# Minibinder design against a SiaC family protein

The starting design is a 63-residue helical minibinder, modelled against a SiaC family regulatory phosphoprotein domain-containing protein.

Target sequence, possibly a single domain: MEKIYIEPTRYTPEIYLDPDKGIISLKGKSYPENTFEFYEPIMKWIKEYSKNPKDTTTVNMEIVYFNSSTSKLFFNLLDILDEMRDKSKVIVNWIYDKENENAKEAGEDFVEDFPEMDIRLVEKDSLND

Starting design: HESRAELKARYSALLEEFARLAEQQGDKVAMNIVRELQSKLDNGKMNKTDAAQAEDFIEDLKQ

Here is the predicted structure of the unmutated complex.
Amino acid sequence: MEKIYIEPTRYTPEIYLDPDKGIISLKGKSYPENTFEFYEPIMKWIKEYSKNPKDTTTVNMEIVYFNSSTSKLFFNLLDILDEMRDKSKVIVNWIYDKENENAKEAGEDFVEDFPEMDIRLVEKDSLND
Amino acid sequence: HESRAELKARYSALLEEFARLAEQQGDKVAMNIVRELQSKLDNGKMNKTDAAQAEDFIEDLKQ
């Protein structure tokens, strides 16, 4: 499988997908004009990776602001990762600023809906980071 | 010590500015964000994180 790198825009996150290191990284803002079109190649990559994953898979999600369609897509992404746990140790880092109540609540919802996943709520202090 | 009415008025004014800039630039994505935030405001669910987001996009659109 090939690495994927997508540069961030004003409305879409930076994407880094590394099959050799088992890294899935999303960082930035997510208001794609068409959520399905933007995320389709990413979702296809993750589904293919999940067939023969690395022993450990690290998922880093640092999404500052996102729309409701992105939120629904993240639940679908987590479903794939949850099923992959029979083949890989999956660690999901949900990274958010302590002042970002919306991101914090979304992370708490992920933990509640995926109680068997290792989802880590990583709170940052923007004054020190 | 801002009342609920004062807060709603302040958030409404913020979204009017955001909408004006988004329309001026023909930015369809920004208009969608405005619509989502307006829905939150109408339902009493817009919070200070939503307001900070609107301010951030307003600054971006001015550049």

The binder sits mostly on target loops. Its Asp27, in a loop, and Val29 and Ile33, on helix 2, gather around target Tyr11. Helix 3 runs across target Arg10, Lys29, Tyr31 and Tyr65, while its beginning and the preceding loop meet target Glu99 to Asn102.

All structures and binding changes here are computed, not measured. Each trial mutates the incumbent, the best binder so far.

## The binder's loops and helix 3

Trial 1 changes aspartate 27 to glutamate and glutamate 36 to lysine, and per the model, binding moves downward. The longer side chain at 27 keeps its salt bridge to target Arg10 and hydrogen bond to Tyr11 but stops packing against that ring. Position 36, on helix 2, loses a marginal contact, and binder Asp60 switches its salt bridge from target Lys29 to Arg10.

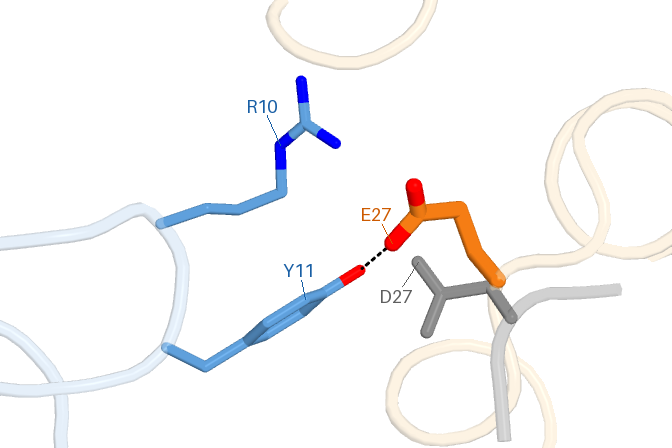
Aspartate 27 to glutamate beside target Arg10 and Tyr11, with the old side chain gray, the new orange and target residues blue. Each close-up shows one of several predicted models, with close polar atoms joined by dashes; the discussion ignores those that don't recur across predictions.

Trial 2, asparagine 47 to glutamate with aspartate 50 to threonine, should come out behind the incumbent. Both original residues hydrogen-bond to target Asn102 from around the start of helix 3. The mutant cannot be placed reliably, so these bonds may help position the binder.

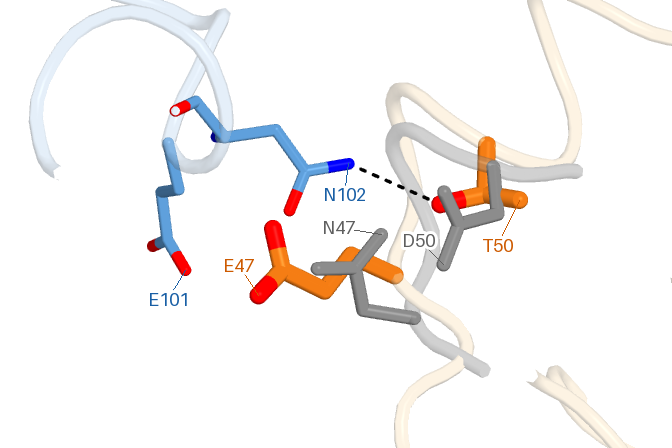
Asparagine 47 to glutamate and aspartate 50 to threonine, near target Glu101 and Asn102.

In trial 3, changing aspartate 56 to leucine and phenylalanine 57 to leucine lowers predicted binding. On helix 3, position 56 still rests against target Tyr65, while 57 keeps target Lys29 but loses Tyr11 and Tyr31. Either the reduced packing or the removed charge could be responsible.

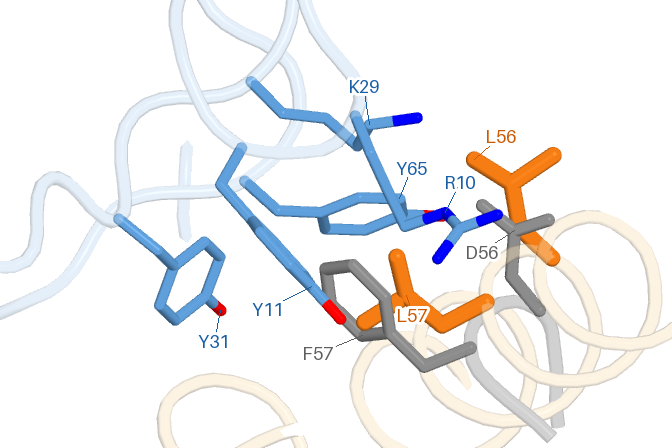
Aspartate 56 and phenylalanine 57 to leucine, with target Tyr11, Lys29, Tyr31 and Tyr65.

## Helix 3 across the target's tyrosines

Trial 4 changes threonine 49 to glutamate, glutamine 53 to methionine and aspartate 60 to glutamate, and modelled binding moves neither up nor down. Position 49 loses hydrogen bonds to the target backbone at Glu99 and Glu101, and 53 loses its bond to target Tyr31. Binder Glu60 adds a salt bridge to target Arg10, which may compensate. The incumbent stays.

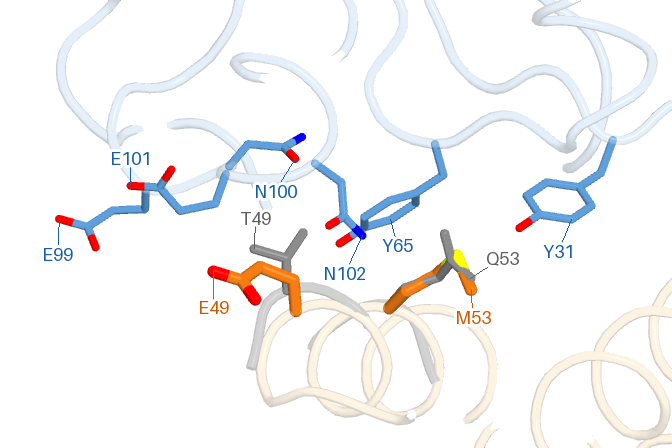
Threonine 49 to glutamate and glutamine 53 to methionine, with target Tyr31, Tyr65 and Glu99 to Asn102.

Trial 5 combines serine 12 to isoleucine, threonine 49 to serine and glutamine 53 to valine, and is expected to come out ahead. Binder Ser49 keeps the bond to the backbone of target Glu101, Val53 packs only against target Tyr65, and position 12, on helix 1, has no lasting target contact. This sparser interface does not explain the gain. All three mutations carry forward.

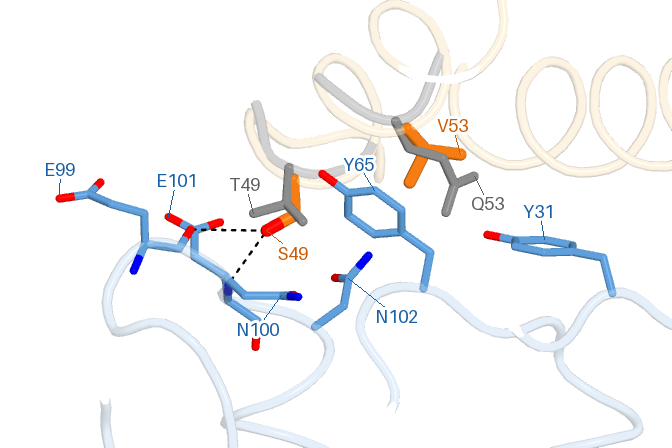
Threonine 49 to serine and glutamine 53 to valine, with target Tyr31, Tyr65 and Glu99 to Asn102.

In trial 6, asparagine 47 to serine with valine 53 to glutamine sharply lowers predicted binding. Glutamine regains its hydrogen bond to target Tyr31, but the shorter serine loses the loop's bond to target Asn102. As in trial 2, this suggests that binder Asn47 matters.

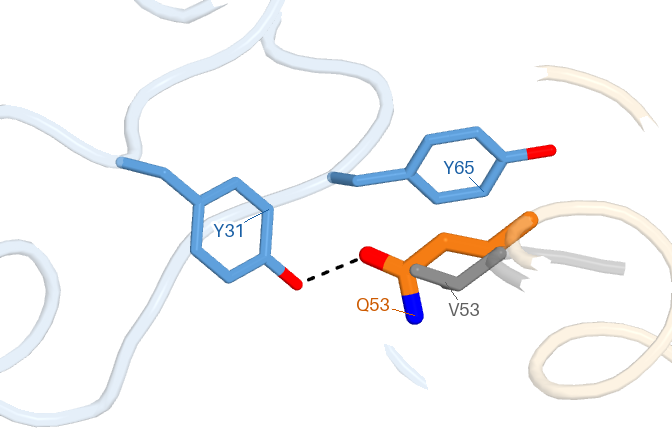
Valine 53 to glutamine beside target Tyr31 and Tyr65.

Trial 7 pairs valine 53 to glutamine with phenylalanine 57 to valine, and per the model, binding moves upward. Binder Gln53 again bonds to target Tyr31, now with Asn47 intact in the binder's loop. The smaller Val57 keeps target Tyr31 but gives up Arg10, Tyr11 and Lys29. Binder Glu36 gains hydrogen bonds to target Ser68, perhaps because removing the ring lets the helices settle differently. Both mutations are kept.

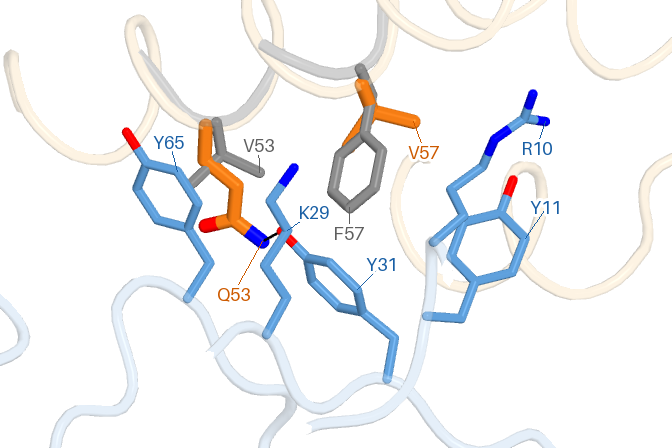
Valine 53 to glutamine and phenylalanine 57 to valine, among target Arg10, Tyr11, Lys29, Tyr31 and Tyr65.

Trial 8, glutamate 6 to glutamine with glutamine 53 to methionine, should fall far behind the incumbent. Position 6, on helix 1, makes no stable target contact either way. Methionine still lies against target Tyr31 and Tyr65 but lacks the hydrogen bond, a plausible cost, and binder Val57 also slips off Tyr31.

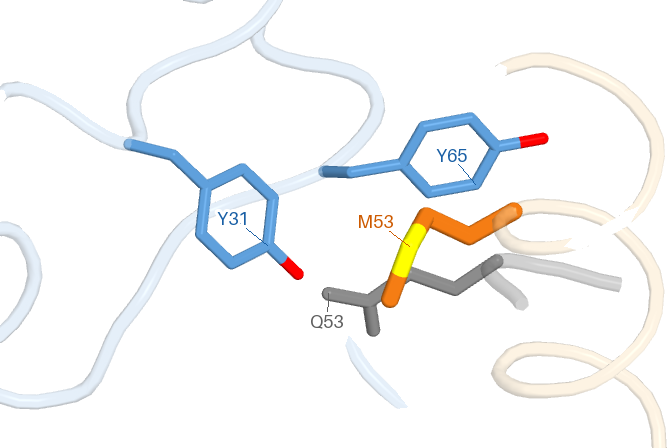
Glutamine 53 to methionine beside target Tyr31 and Tyr65.

## Helices 2 and 3 together

In trial 9, valine 29 to histidine with glutamine 53 to valine greatly lowers computed binding. Binder Val29 normally nestles against target Tyr11, Tyr31 and Glu33, where a larger polar ring may fit poorly, and valine at 53 has no side-chain group to bond to Tyr31. The mutant's placement is too uncertain to check either idea.

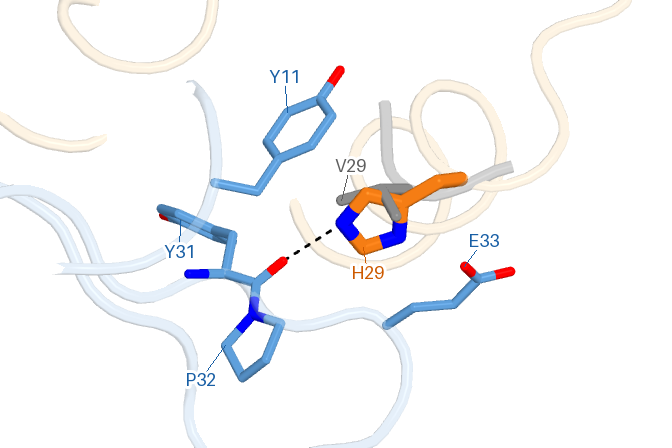
Valine 29 to histidine, with target Tyr11, Tyr31, Pro32 and Glu33.

Trial 10 changes lysine 48 to alanine and valine 57 to phenylalanine, and modelled binding moves steeply downward. Binder Lys48, on helix 3, only grazes target Glu101, and alanine loses that contact. The ring at 57 recovers target Tyr11 and Lys29, yet binder Glu36 loses a hydrogen bond to target Ser68. Extra packing in one place may cost a contact elsewhere.

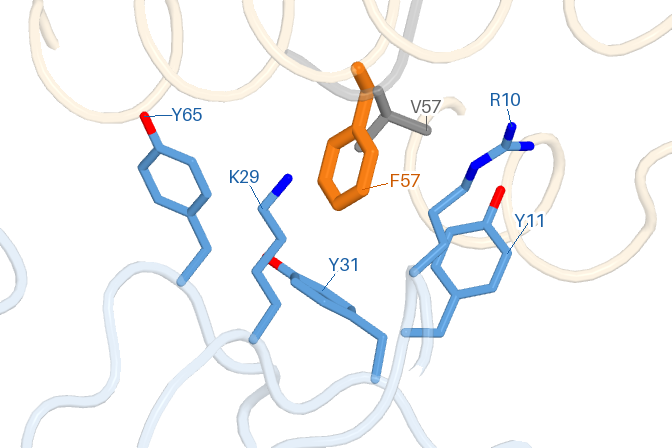
Valine 57 to phenylalanine, with target Tyr11, Lys29 and Tyr31.

Trial 11 combines lysine 40 to methionine, serine 49 to aspartate and leucine 61 to phenylalanine, and is predicted to trail the incumbent by a wide margin. Binder Lys40 and Leu61 only brush the target, whereas Ser49 bonds to its backbone at Glu101 and Asn102. Aspartate puts negative charge near an acidic stretch, but glutamate is tolerated there in trial 4's combination. With no dependable pose, the cause stays open.

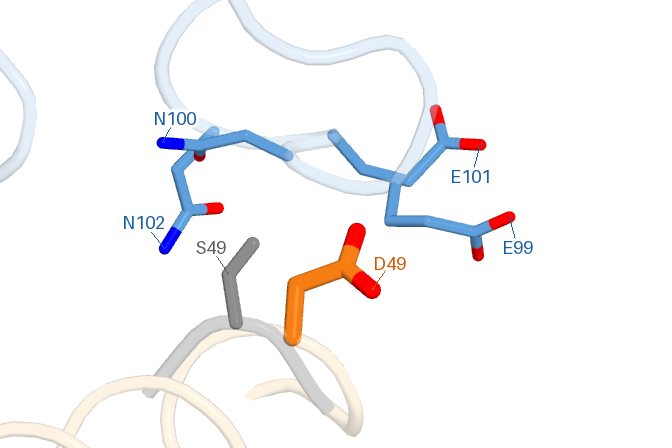
Serine 49 to aspartate beside target Glu99 to Asn102.

In trial 12, phenylalanine 18 to leucine with glutamine 53 to glutamate raises predicted binding. Glutamate keeps the hydrogen bond to target Tyr31 and the packing against Tyr31 and Tyr65, and its carboxylate may accept that bond more strongly. Position 18, on helix 1, has no steady contact but could act through the fold. Binder Asp27 loses its salt bridge and Val57 loosens from target Tyr31. Both mutations carry forward.

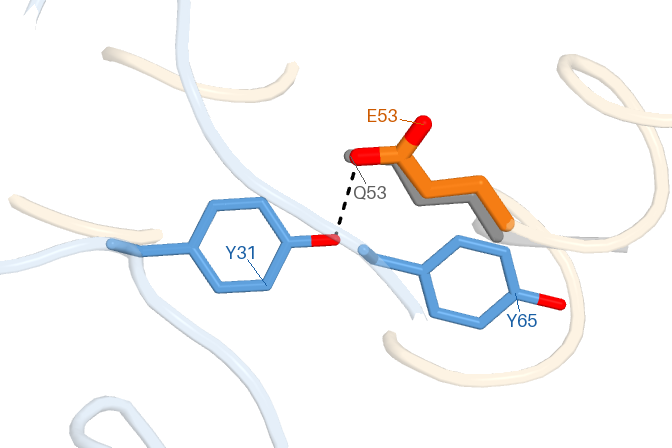
Glutamine 53 to glutamate beside target Tyr31 and Tyr65.

Trial 13 changes valine 29 to phenylalanine, alanine 30 to arginine and isoleucine 33 to leucine, and per the model, binding drops sharply. These helix 2 residues face target Tyr11, with 29 and 33 also against Tyr31. No convincing pose emerges, possibly because the added bulk crowds both rings.

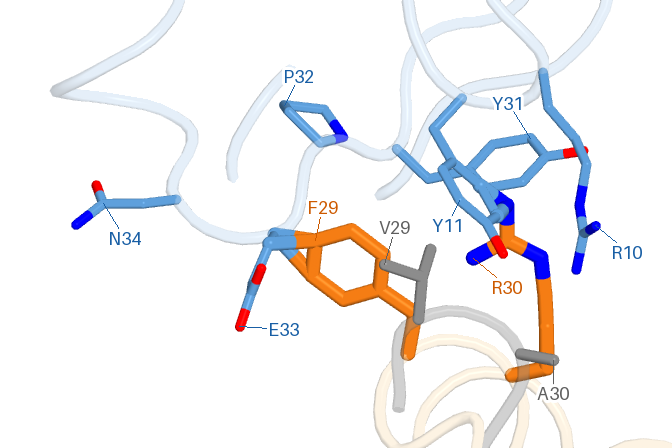
Valine 29 to phenylalanine and alanine 30 to arginine, with target Arg10, Tyr11, Tyr31 and Glu33.

Trial 14, isoleucine 12 to serine with valine 57 to phenylalanine, should come out far behind. Position 12 remains off the interface. Phenylalanine turns a glancing contact into packing against target Tyr11, Lys29 and Tyr31, but binder Glu36 again loses a bond to target Ser68, and Ser49 stops packing against target Asn102. The echo of trial 10 points to the ring, though neither trial isolates it.

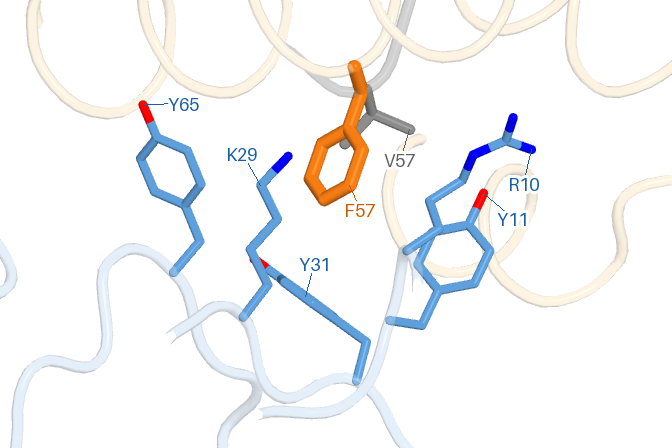
Valine 57 to phenylalanine, with target Tyr11, Lys29 and Tyr31.

In trial 15, changing serine 49 to threonine, glutamate 53 to phenylalanine and aspartate 60 to glutamate greatly lowers predicted binding. Threonine adds a backbone bond at target Glu99, and salt bridges form to target Arg10. However, binder position 53 loses its hydrogen bond to target Tyr31, 60 its backbone bond to Arg10, and 36 a bond to Ser68. These losses may outweigh the gains.

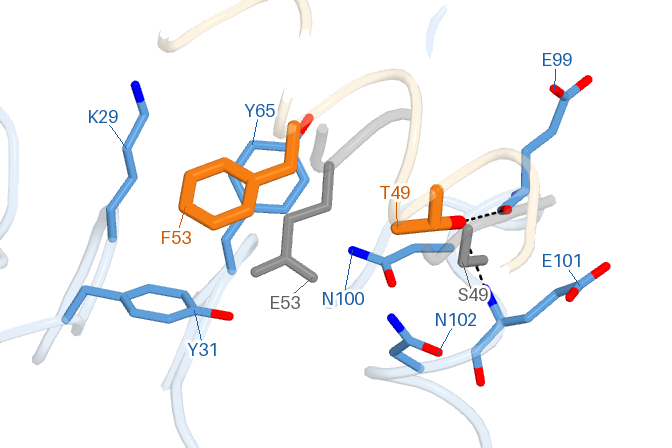
Serine 49 to threonine and glutamate 53 to phenylalanine, with target Tyr31, Tyr65 and Glu99 to Asn102.

Trial 16 changes isoleucine 33 to methionine and aspartate 56 to tyrosine, and modelled binding moves far downward. In the incumbent, Ile33 rests on target Tyr11 and Tyr31, while Asp56 pairs with target Lys29 and lies against Tyr65. Losing the branched shape or the charge could matter, but the mutant has no trustworthy pose.

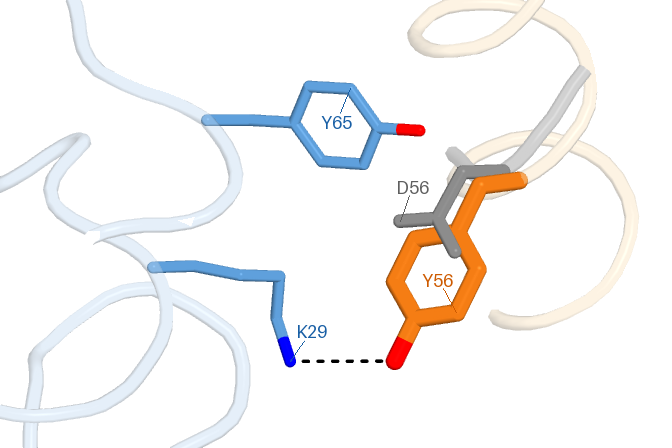
Aspartate 56 to tyrosine beside target Lys29 and Tyr65.

## The whole interface

The best design comes from trial 12 and is predicted to bind far better than the start, with a confidently modelled interface. Its new residues are Ile12, Leu18, Ser49, Glu53 and Val57.

Final design: HESRAELKARYIALLEELARLAEQQGDKVAMNIVRELQSKLDNGKMNKSDAAEAEDVIEDLKQ

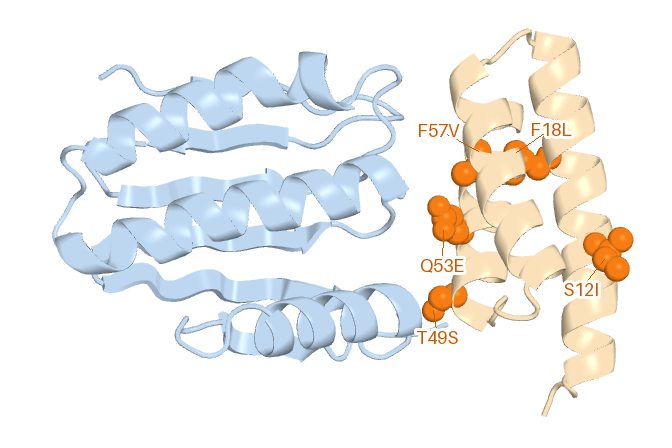
The final complex, with the target pale blue, the binder pale orange and side chains that differ from the start as orange spheres.

No mutation is tested alone, so individual preferences are inferred. The predictions favor compact, branched hydrophobic residues at binder positions 29 and 33, against target Tyr11 and Tyr31, and a hydrogen-bond acceptor at 53, such as glutamate, for Tyr31. Around this center they favor polar side chains: Asn47, Ser49 and Asp50 for target Glu101 and Asn102, Glu36 for target Ser68, Asp27 for target Tyr11, and aspartates at 56 and 60 for target Lys29.

The predictions disfavor bulk at binder positions 29 and 30, replacing Asn47, and removing the charge at 56. Once the small valine occupies 57, they also weigh against restoring phenylalanine there or placing a large hydrophobic residue at 53, even though both pack against the target.